Biochemist: What is the target, and where is its site?

Structural biologist: It is a carrier domain-containing protein from Paenibacillus, possibly just one domain of it. The modelled site spans helices and adjoining loops. Nothing here is measured: every structure and effect on binding is a computed prediction.

Biochemist: The target sequence is: MLYLNEQVIEETVKNYVKEFDRTTNLLGVTSVRNIIYILTDLENELGFQINDSFVREIKDLTVEKLIEVIPKHLK

The starting antibody Fv, numbered sequentially along each chain, is: VH: QVQLVQSGAEVKKPGSSVKVSCKASGYTFSSSFIHWVRQAPGQGLEWMGIIYVGSGETYYNQRFKGRVTITADESTSTAYMELSSLRSEDTAVYYCARQELLSAYVEYWGQGTLVTVSS VL: DIVMTQTPLSLSVTPGQPASISCRSSQSLSFPKGINFLHWYLQKPGQSPQLLIYKASDRFSGVPDRFSGSGSGTDFTLKISRVEAEDVGVYYCMQNFDNPQTFGQGTKLEIK

The predicted pose of the binder on its target:
């Protein structure tokens, strides 16, 4: 389950960003458009909910932070 | 109803800096992007940069060559844009505009702040 | 940078007549599932810009249905079926497909 979530997160980001590691600041390497799509694709694929609580926990827009926070918001 | 209220007009000398504020109200949480856009007199709109308010992460238009600094204080729902090394061609109305995290578009704009740079 | 080119740059229209504004981008603004990252704004005299159309064809809340948007890829059109006096202002297309986000030059609409 955790491994699968991490793999889905990385593959989803790869659809939008060619070169990154888990600590790359996504706003610095891609557009807001791509960030919106990464988040909405992940919401659909993983079945989590994007709400004010989720947004407050995303202290930076990185794969590492997504991997940390998304599991806390799964339905 | 969302409002973005900007600080008042400023007159500045070349070489100085200006810091414009943008306070969001009617929406008490920082789950959004704030854009800064300027418009020189009689001219079109020029995008300056963006901040993700939750993290403070920014992206700047390279045309400003590091003269722009955008910040936000999520506890007060206020964004700031500072433009340094002002030139006469920086005379413009400066707008802030709000985009929610999952929105594809910018929907609410501040009233604009006239910054006049003259000797 | 994605260059956005509007035509015409100025329109003078008799009230009640249609108007059409073209916006062309130097790169495709289309993304999978046909979503276009092209938006239309109106700046009325003395006012801030206001959103009219987002994602090329979707009307923003409260925008009259006489405004419609169409197009995909690099070619987009804003149409006003019957121009009214309140429609006066400068119309901008804008892309947020890539950074930096960019606007067209604007199209000034005036009443004849």

We'll call the best design so far the reference. Is VH Glu57Ala a mutation I'd regret ordering?

Structural biologist: No, predicted binding improves. The starting design has no reliable pose, whereas VH Ala57 rests against target Asn25 and Leu27. A small, uncharged side chain plausibly suits this CDR-H2 position better. This becomes the reference.

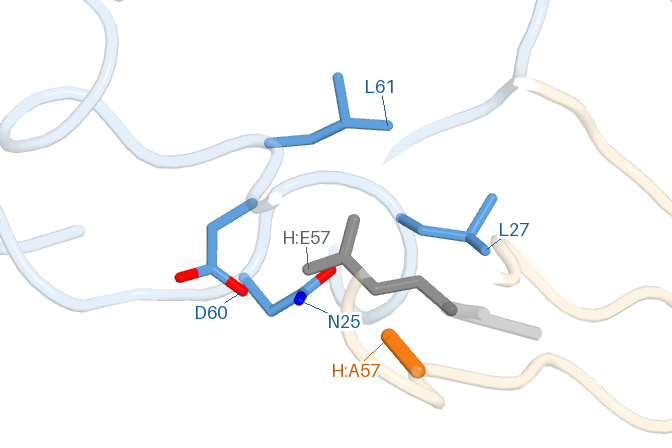
VH Glu57Ala, old side chain gray and new orange, with target Asn25, Leu27, Asp60 and Leu61 in blue. Here and below, any dashes link polar atoms that lie close in one sampled model; a bond that most other predictions lack is treated as absent in the text.

Biochemist: Do VH Phe33Tyr, Leu101Phe and Ala104Tyr, together with VL Pro32Lys, give tighter binding?

Structural biologist: Yes, much tighter in the prediction, and all four carry forward. In CDR-L1, VL Pro32 makes no lasting contact. The lysine lies against target Tyr16 and Tyr37, hydrogen-bonds to Tyr16, makes a backbone hydrogen bond with Tyr37 and forms a salt bridge with Asp41.

In CDR-H3, VH Phe101 keeps target Leu39 and exchanges Leu61 for Ile35 and Val55, while VH Tyr104 covers target Ile36, which alanine only grazes. VH Tyr33 keeps target Leu27 and Val32 but loses Leu61. Better hydrophobic coverage and charge pairing may outweigh the hydrogen bonds lost elsewhere, though no single mutation can take the credit.

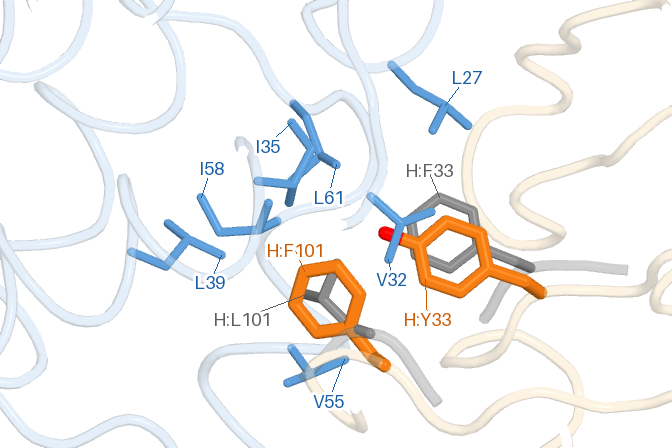
VH Leu101Phe and Phe33Tyr, with target Leu27, Val32, Ile35, Leu39, Val55 and Leu61.

Biochemist: Would you keep or drop VH Ser103Arg and Tyr104Met with VL Lys32His and Phe37Tyr?

Structural biologist: Drop them; predicted binding suffers badly, and no convincing pose remains. Histidine probably cannot sustain the salt bridge to target Asp41, and arginine brings charge near hydrophobic target Val32 and Ile36, but this trial cannot separate the causes.

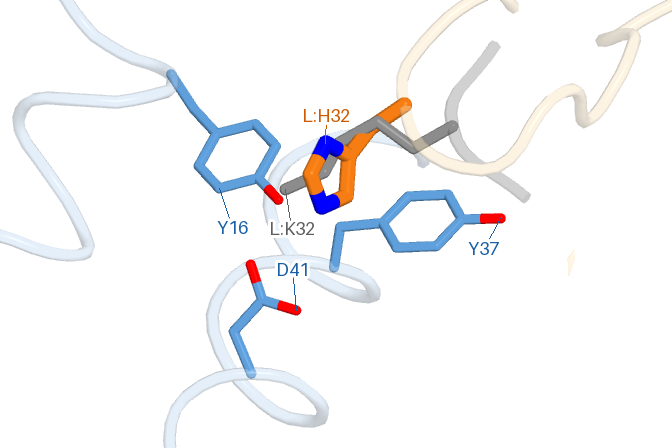
VL Lys32His, with target Tyr16, Tyr37 and Asp41.

Biochemist: If VL Phe37Leu were the only difference from the reference, would binding remain the same?

Structural biologist: No, it is predicted to decrease. This CDR-L1 phenylalanine lies against target Arg33 and Tyr37, while leucine reaches only Arg33. The ring seems better shaped to span both, so it stays.

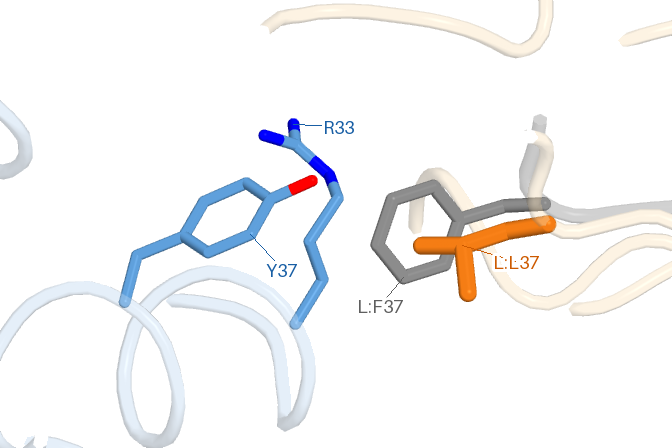
VL Phe37Leu, with target Arg33 and Tyr37.

Biochemist: Would I regret ordering VL Phe97Trp?

Structural biologist: Probably; modelled binding gets worse. Either ring in CDR-L3 meets target Arg33, with the backbone hydrogen bond intact. However, VL Phe31 loses its contact with that arginine, suggesting that the larger ring disturbs nearby packing.

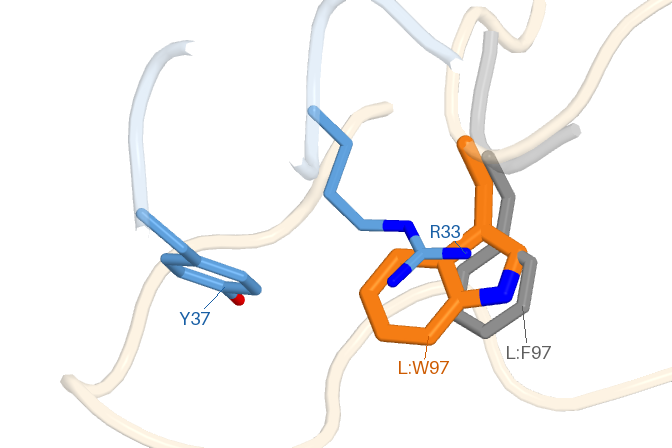
VL Phe97Trp, with target Arg33 and Tyr37.

Biochemist: Does the variant with VH Leu102Phe and Tyr104Lys bind more tightly than the reference?

Structural biologist: No, predicted binding is essentially unchanged, so the reference stands. VH Phe102 covers target Ile36, Leu39 and Ile50, just as leucine does. VH position 104 shifts from target Ile36 to Tyr37, and VL Lys32 loses its backbone hydrogen bond. With other contacts rearranging too, gains and losses may cancel.

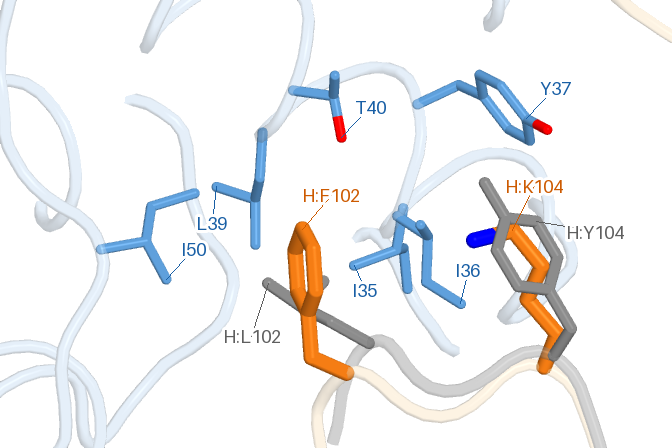
VH Leu102Phe and Tyr104Lys, with target Ile36, Tyr37, Leu39 and Ile50.

Biochemist: Would you keep VH Gln99Trp with VL Phe37Trp?

Structural biologist: Drop them; computed binding suffers. VH Trp99 sits against target Val32, which glutamine hardly reaches, and VL Trp37 adds target Ile36 and a hydrogen bond to Tyr37. But VL Lys32 loses its hydrogen bonds, and VL Phe31 leaves target Arg33. The extra bulk may rearrange CDR-L1 at a cost its new contacts don't repay.

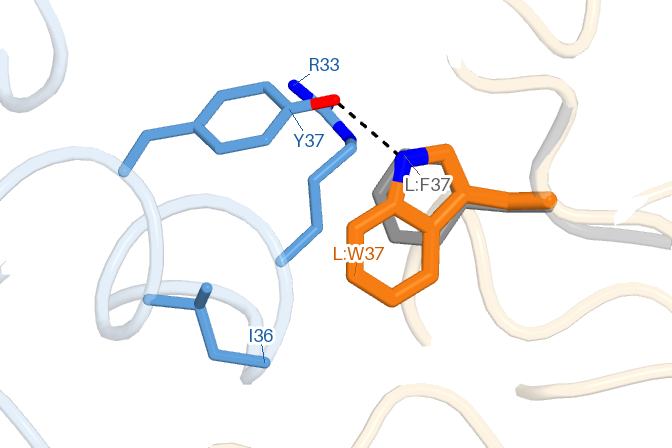
VL Phe37Trp, with target Arg33, Ile36 and Tyr37.

Biochemist: With VL Phe37Ala alone, would binding stay the same?

Structural biologist: No, it is expected to fall sharply. Without the ring against target Arg33 and Tyr37, the antibody has no dependable pose. Taken with the leucine result, this suggests that the phenylalanine is an anchor.

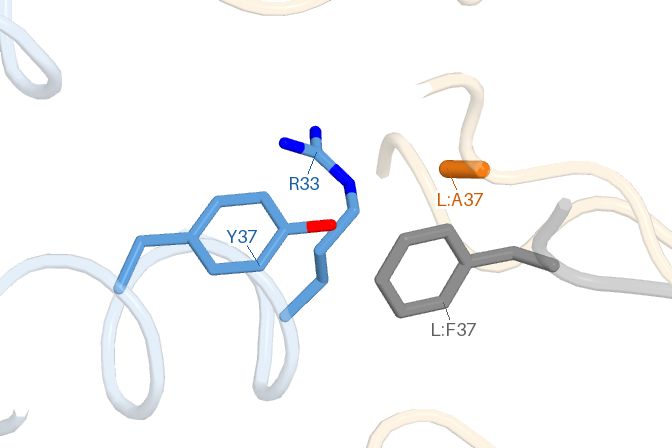
VL Phe37Ala, with target Arg33 and Tyr37.

Biochemist: Is VL Lys32Val plus Asn96Trp an order I'd regret?

Structural biologist: Probably; predicted binding gets far worse. VL Val32 retains target Tyr37 but gives up Tyr16 and Asp41, although VL Lys33 takes over the salt bridge. In CDR-L3, VL Trp96 covers target Val32, Arg33 and Ile36, where asparagine merely brushes Arg33, yet VL Asp98 loses its salt bridge to that arginine. The lost polar contacts may matter more than the added packing; either mutation could be responsible.

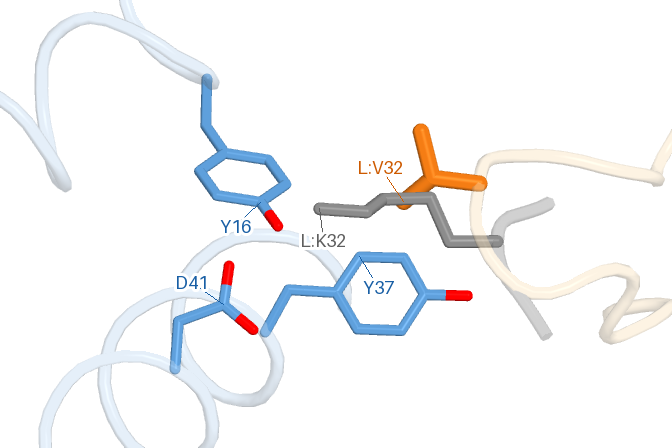
VL Lys32Val, with target Tyr16, Tyr37 and Asp41.

Biochemist: Do VH Tyr33Asn and Tyr52Leu tighten binding?

Structural biologist: No; modelled binding is much weaker, with no trustworthy pose. In the reference, both tyrosines touch target Leu27, and VH Tyr33 also meets target Val32. Removing both rings probably leaves that hydrophobic patch poorly covered.

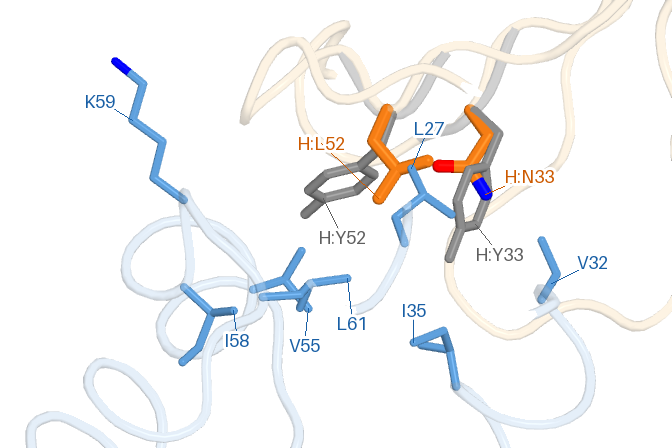
VH Tyr52Leu and Tyr33Asn laid onto the reference pose, with target Leu27, Val32, Ile58 and Leu61.

Biochemist: Keep or drop VH Ser31Thr?

Structural biologist: Keep it; predicted binding improves, making this the reference. The CDR-H1 serine only skims target Val55, while threonine nestles against Val55 and Arg56. Its extra methyl group likely fills a small gap.

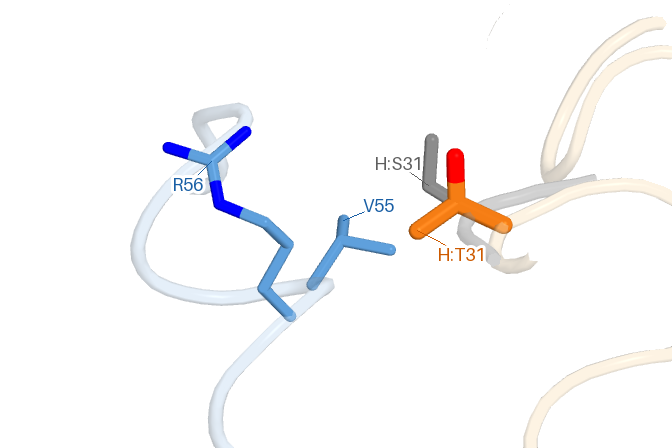
VH Ser31Thr, with target Val55 and Arg56.

Biochemist: If VH Ser55Thr were the only change, would binding hold steady?

Structural biologist: No, a large decrease is predicted, so serine stays. Both side chains sit against target Asp60 from CDR-H2, and the contacts don't explain the loss.

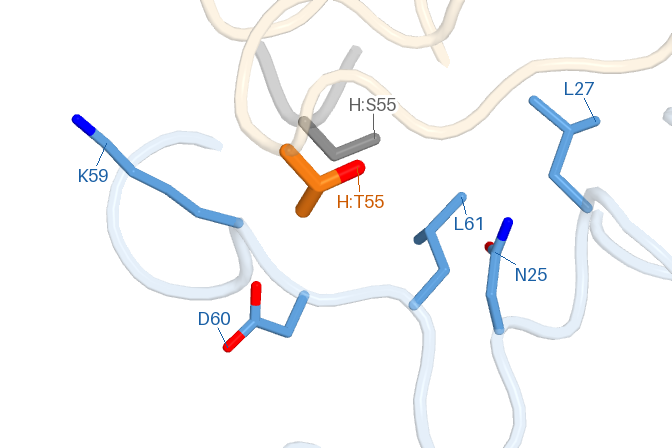
VH Ser55Thr, with target Asn25, Leu27, Lys59, Asp60 and Leu61.

Biochemist: Would I regret VH Val53Pro with Glu107Asp?

Structural biologist: No, computed binding improves, and this becomes the reference. Neither position steadily touches the target, before or after. Elsewhere, VH Ile50 replaces VH Tyr52 against target Leu27, VH Ala57 gains target Asn25, and VH Phe101 loses target Ile35. An indirect effect on the shape of CDR-H2 or CDR-H3 is plausible, but neither mutation is tested alone.

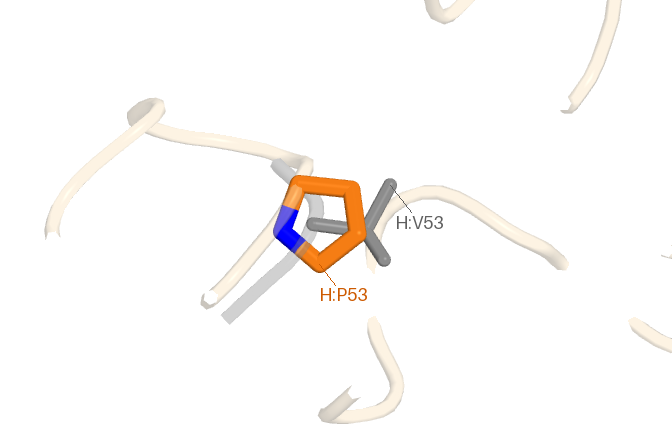
VH Val53Pro, with no target residue close enough to be drawn.

Biochemist: Does the VH Ser55Tyr variant bind more tightly than the reference?

Structural biologist: No; predicted binding is far weaker. Tyrosine still meets target Asp60, while the contact shifts I just described reverse. Since threonine also fares badly, this position may have little room for anything larger than serine.

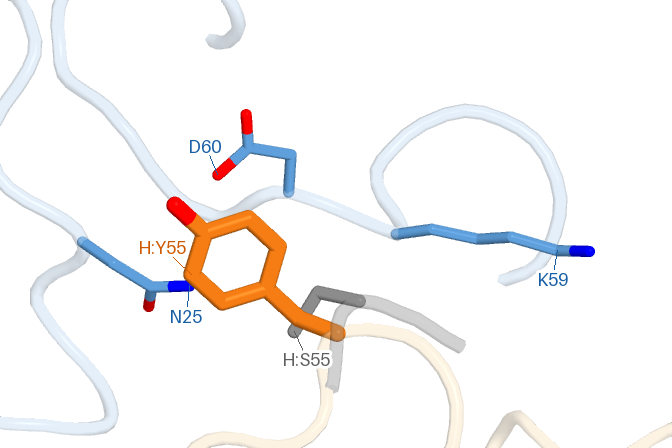
VH Ser55Tyr, with target Asn25, Lys59 and Asp60.

Biochemist: Would you keep VH Tyr59Phe or drop it?

Structural biologist: Either way; predicted binding hardly shifts, and the reference retains tyrosine. The CDR-H2 ring keeps target Gly28 and adds Val29, while VH Thr31 loses target Arg56. The hydroxyl appears dispensable.

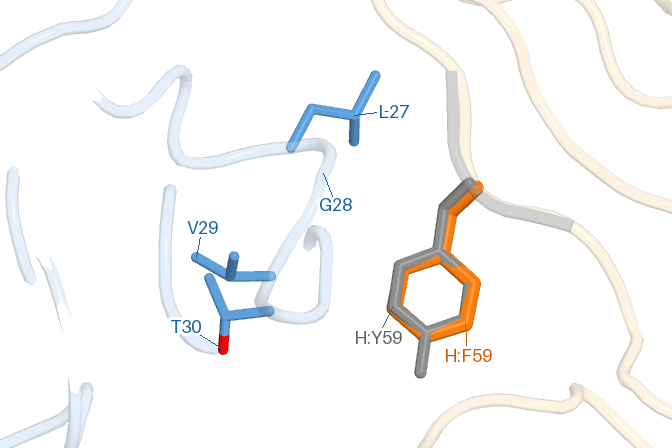
VH Tyr59Phe, with target Leu27, Gly28, Val29 and Thr30.

Biochemist: Which design comes out best overall?

Structural biologist: The one combining VH Ser31Thr, Phe33Tyr, Val53Pro, Glu57Ala, Leu101Phe, Ala104Tyr and Glu107Asp with VL Pro32Lys. Its interface is confidently modelled, and its predicted binding is far better than the starting design's.

Its sequence is: VH: QVQLVQSGAEVKKPGSSVKVSCKASGYTFSTSYIHWVRQAPGQGLEWMGIIYPGSGATYYNQRFKGRVTITADESTSTAYMELSSLRSEDTAVYYCARQEFLSYYVDYWGQGTLVTVSS VL: DIVMTQTPLSLSVTPGQPASISCRSSQSLSFKKGINFLHWYLQKPGQSPQLLIYKASDRFSGVPDRFSGSGSGTDFTLKISRVEAEDVGVYYCMQNFDNPQTFGQGTKLEIK

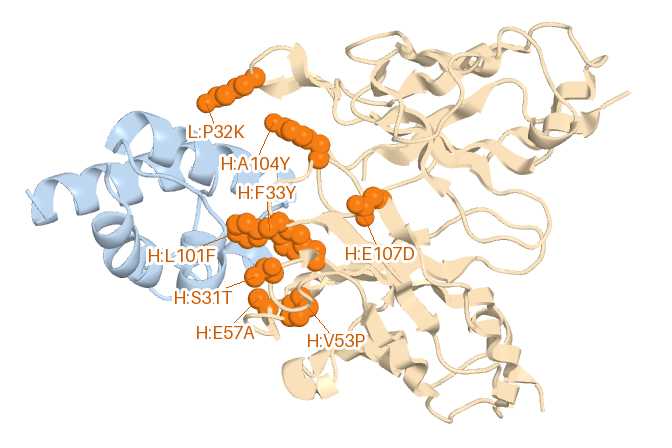
The final complex, target pale blue and binder pale orange, with side chains that differ from the start as orange spheres.

Biochemist: So what does this target want from a binder?

Structural biologist: From VL, the predictions favor aromatic packing flanked by complementary charges. That means VL Phe31 and Phe37 against target Arg33 and Tyr37, VL Phe97 and Asp98 at target Arg33, and VL Lys32 reaching target Tyr16 and Asp41.

From VH, they favor hydrophobic coverage: VH Phe101, Leu102 and Tyr104 over target Ile36, Leu39, Ile50 and Val55, and VH Tyr33 on target Leu27 and Val32. Compact side chains do well around these, namely VH Thr31, Ser55 and Ala57, while framework VH Glu74 pairs with target Lys59.

They argue against enlarging VH Ser55 or VL Phe97, shrinking VL Phe37, or removing the rings at VH 33 and 52 together. Variants replacing VL Lys32 also fare badly, though always alongside other mutations. Extra bulk deserves caution, because new packing can come at the expense of established hydrogen bonds and salt bridges.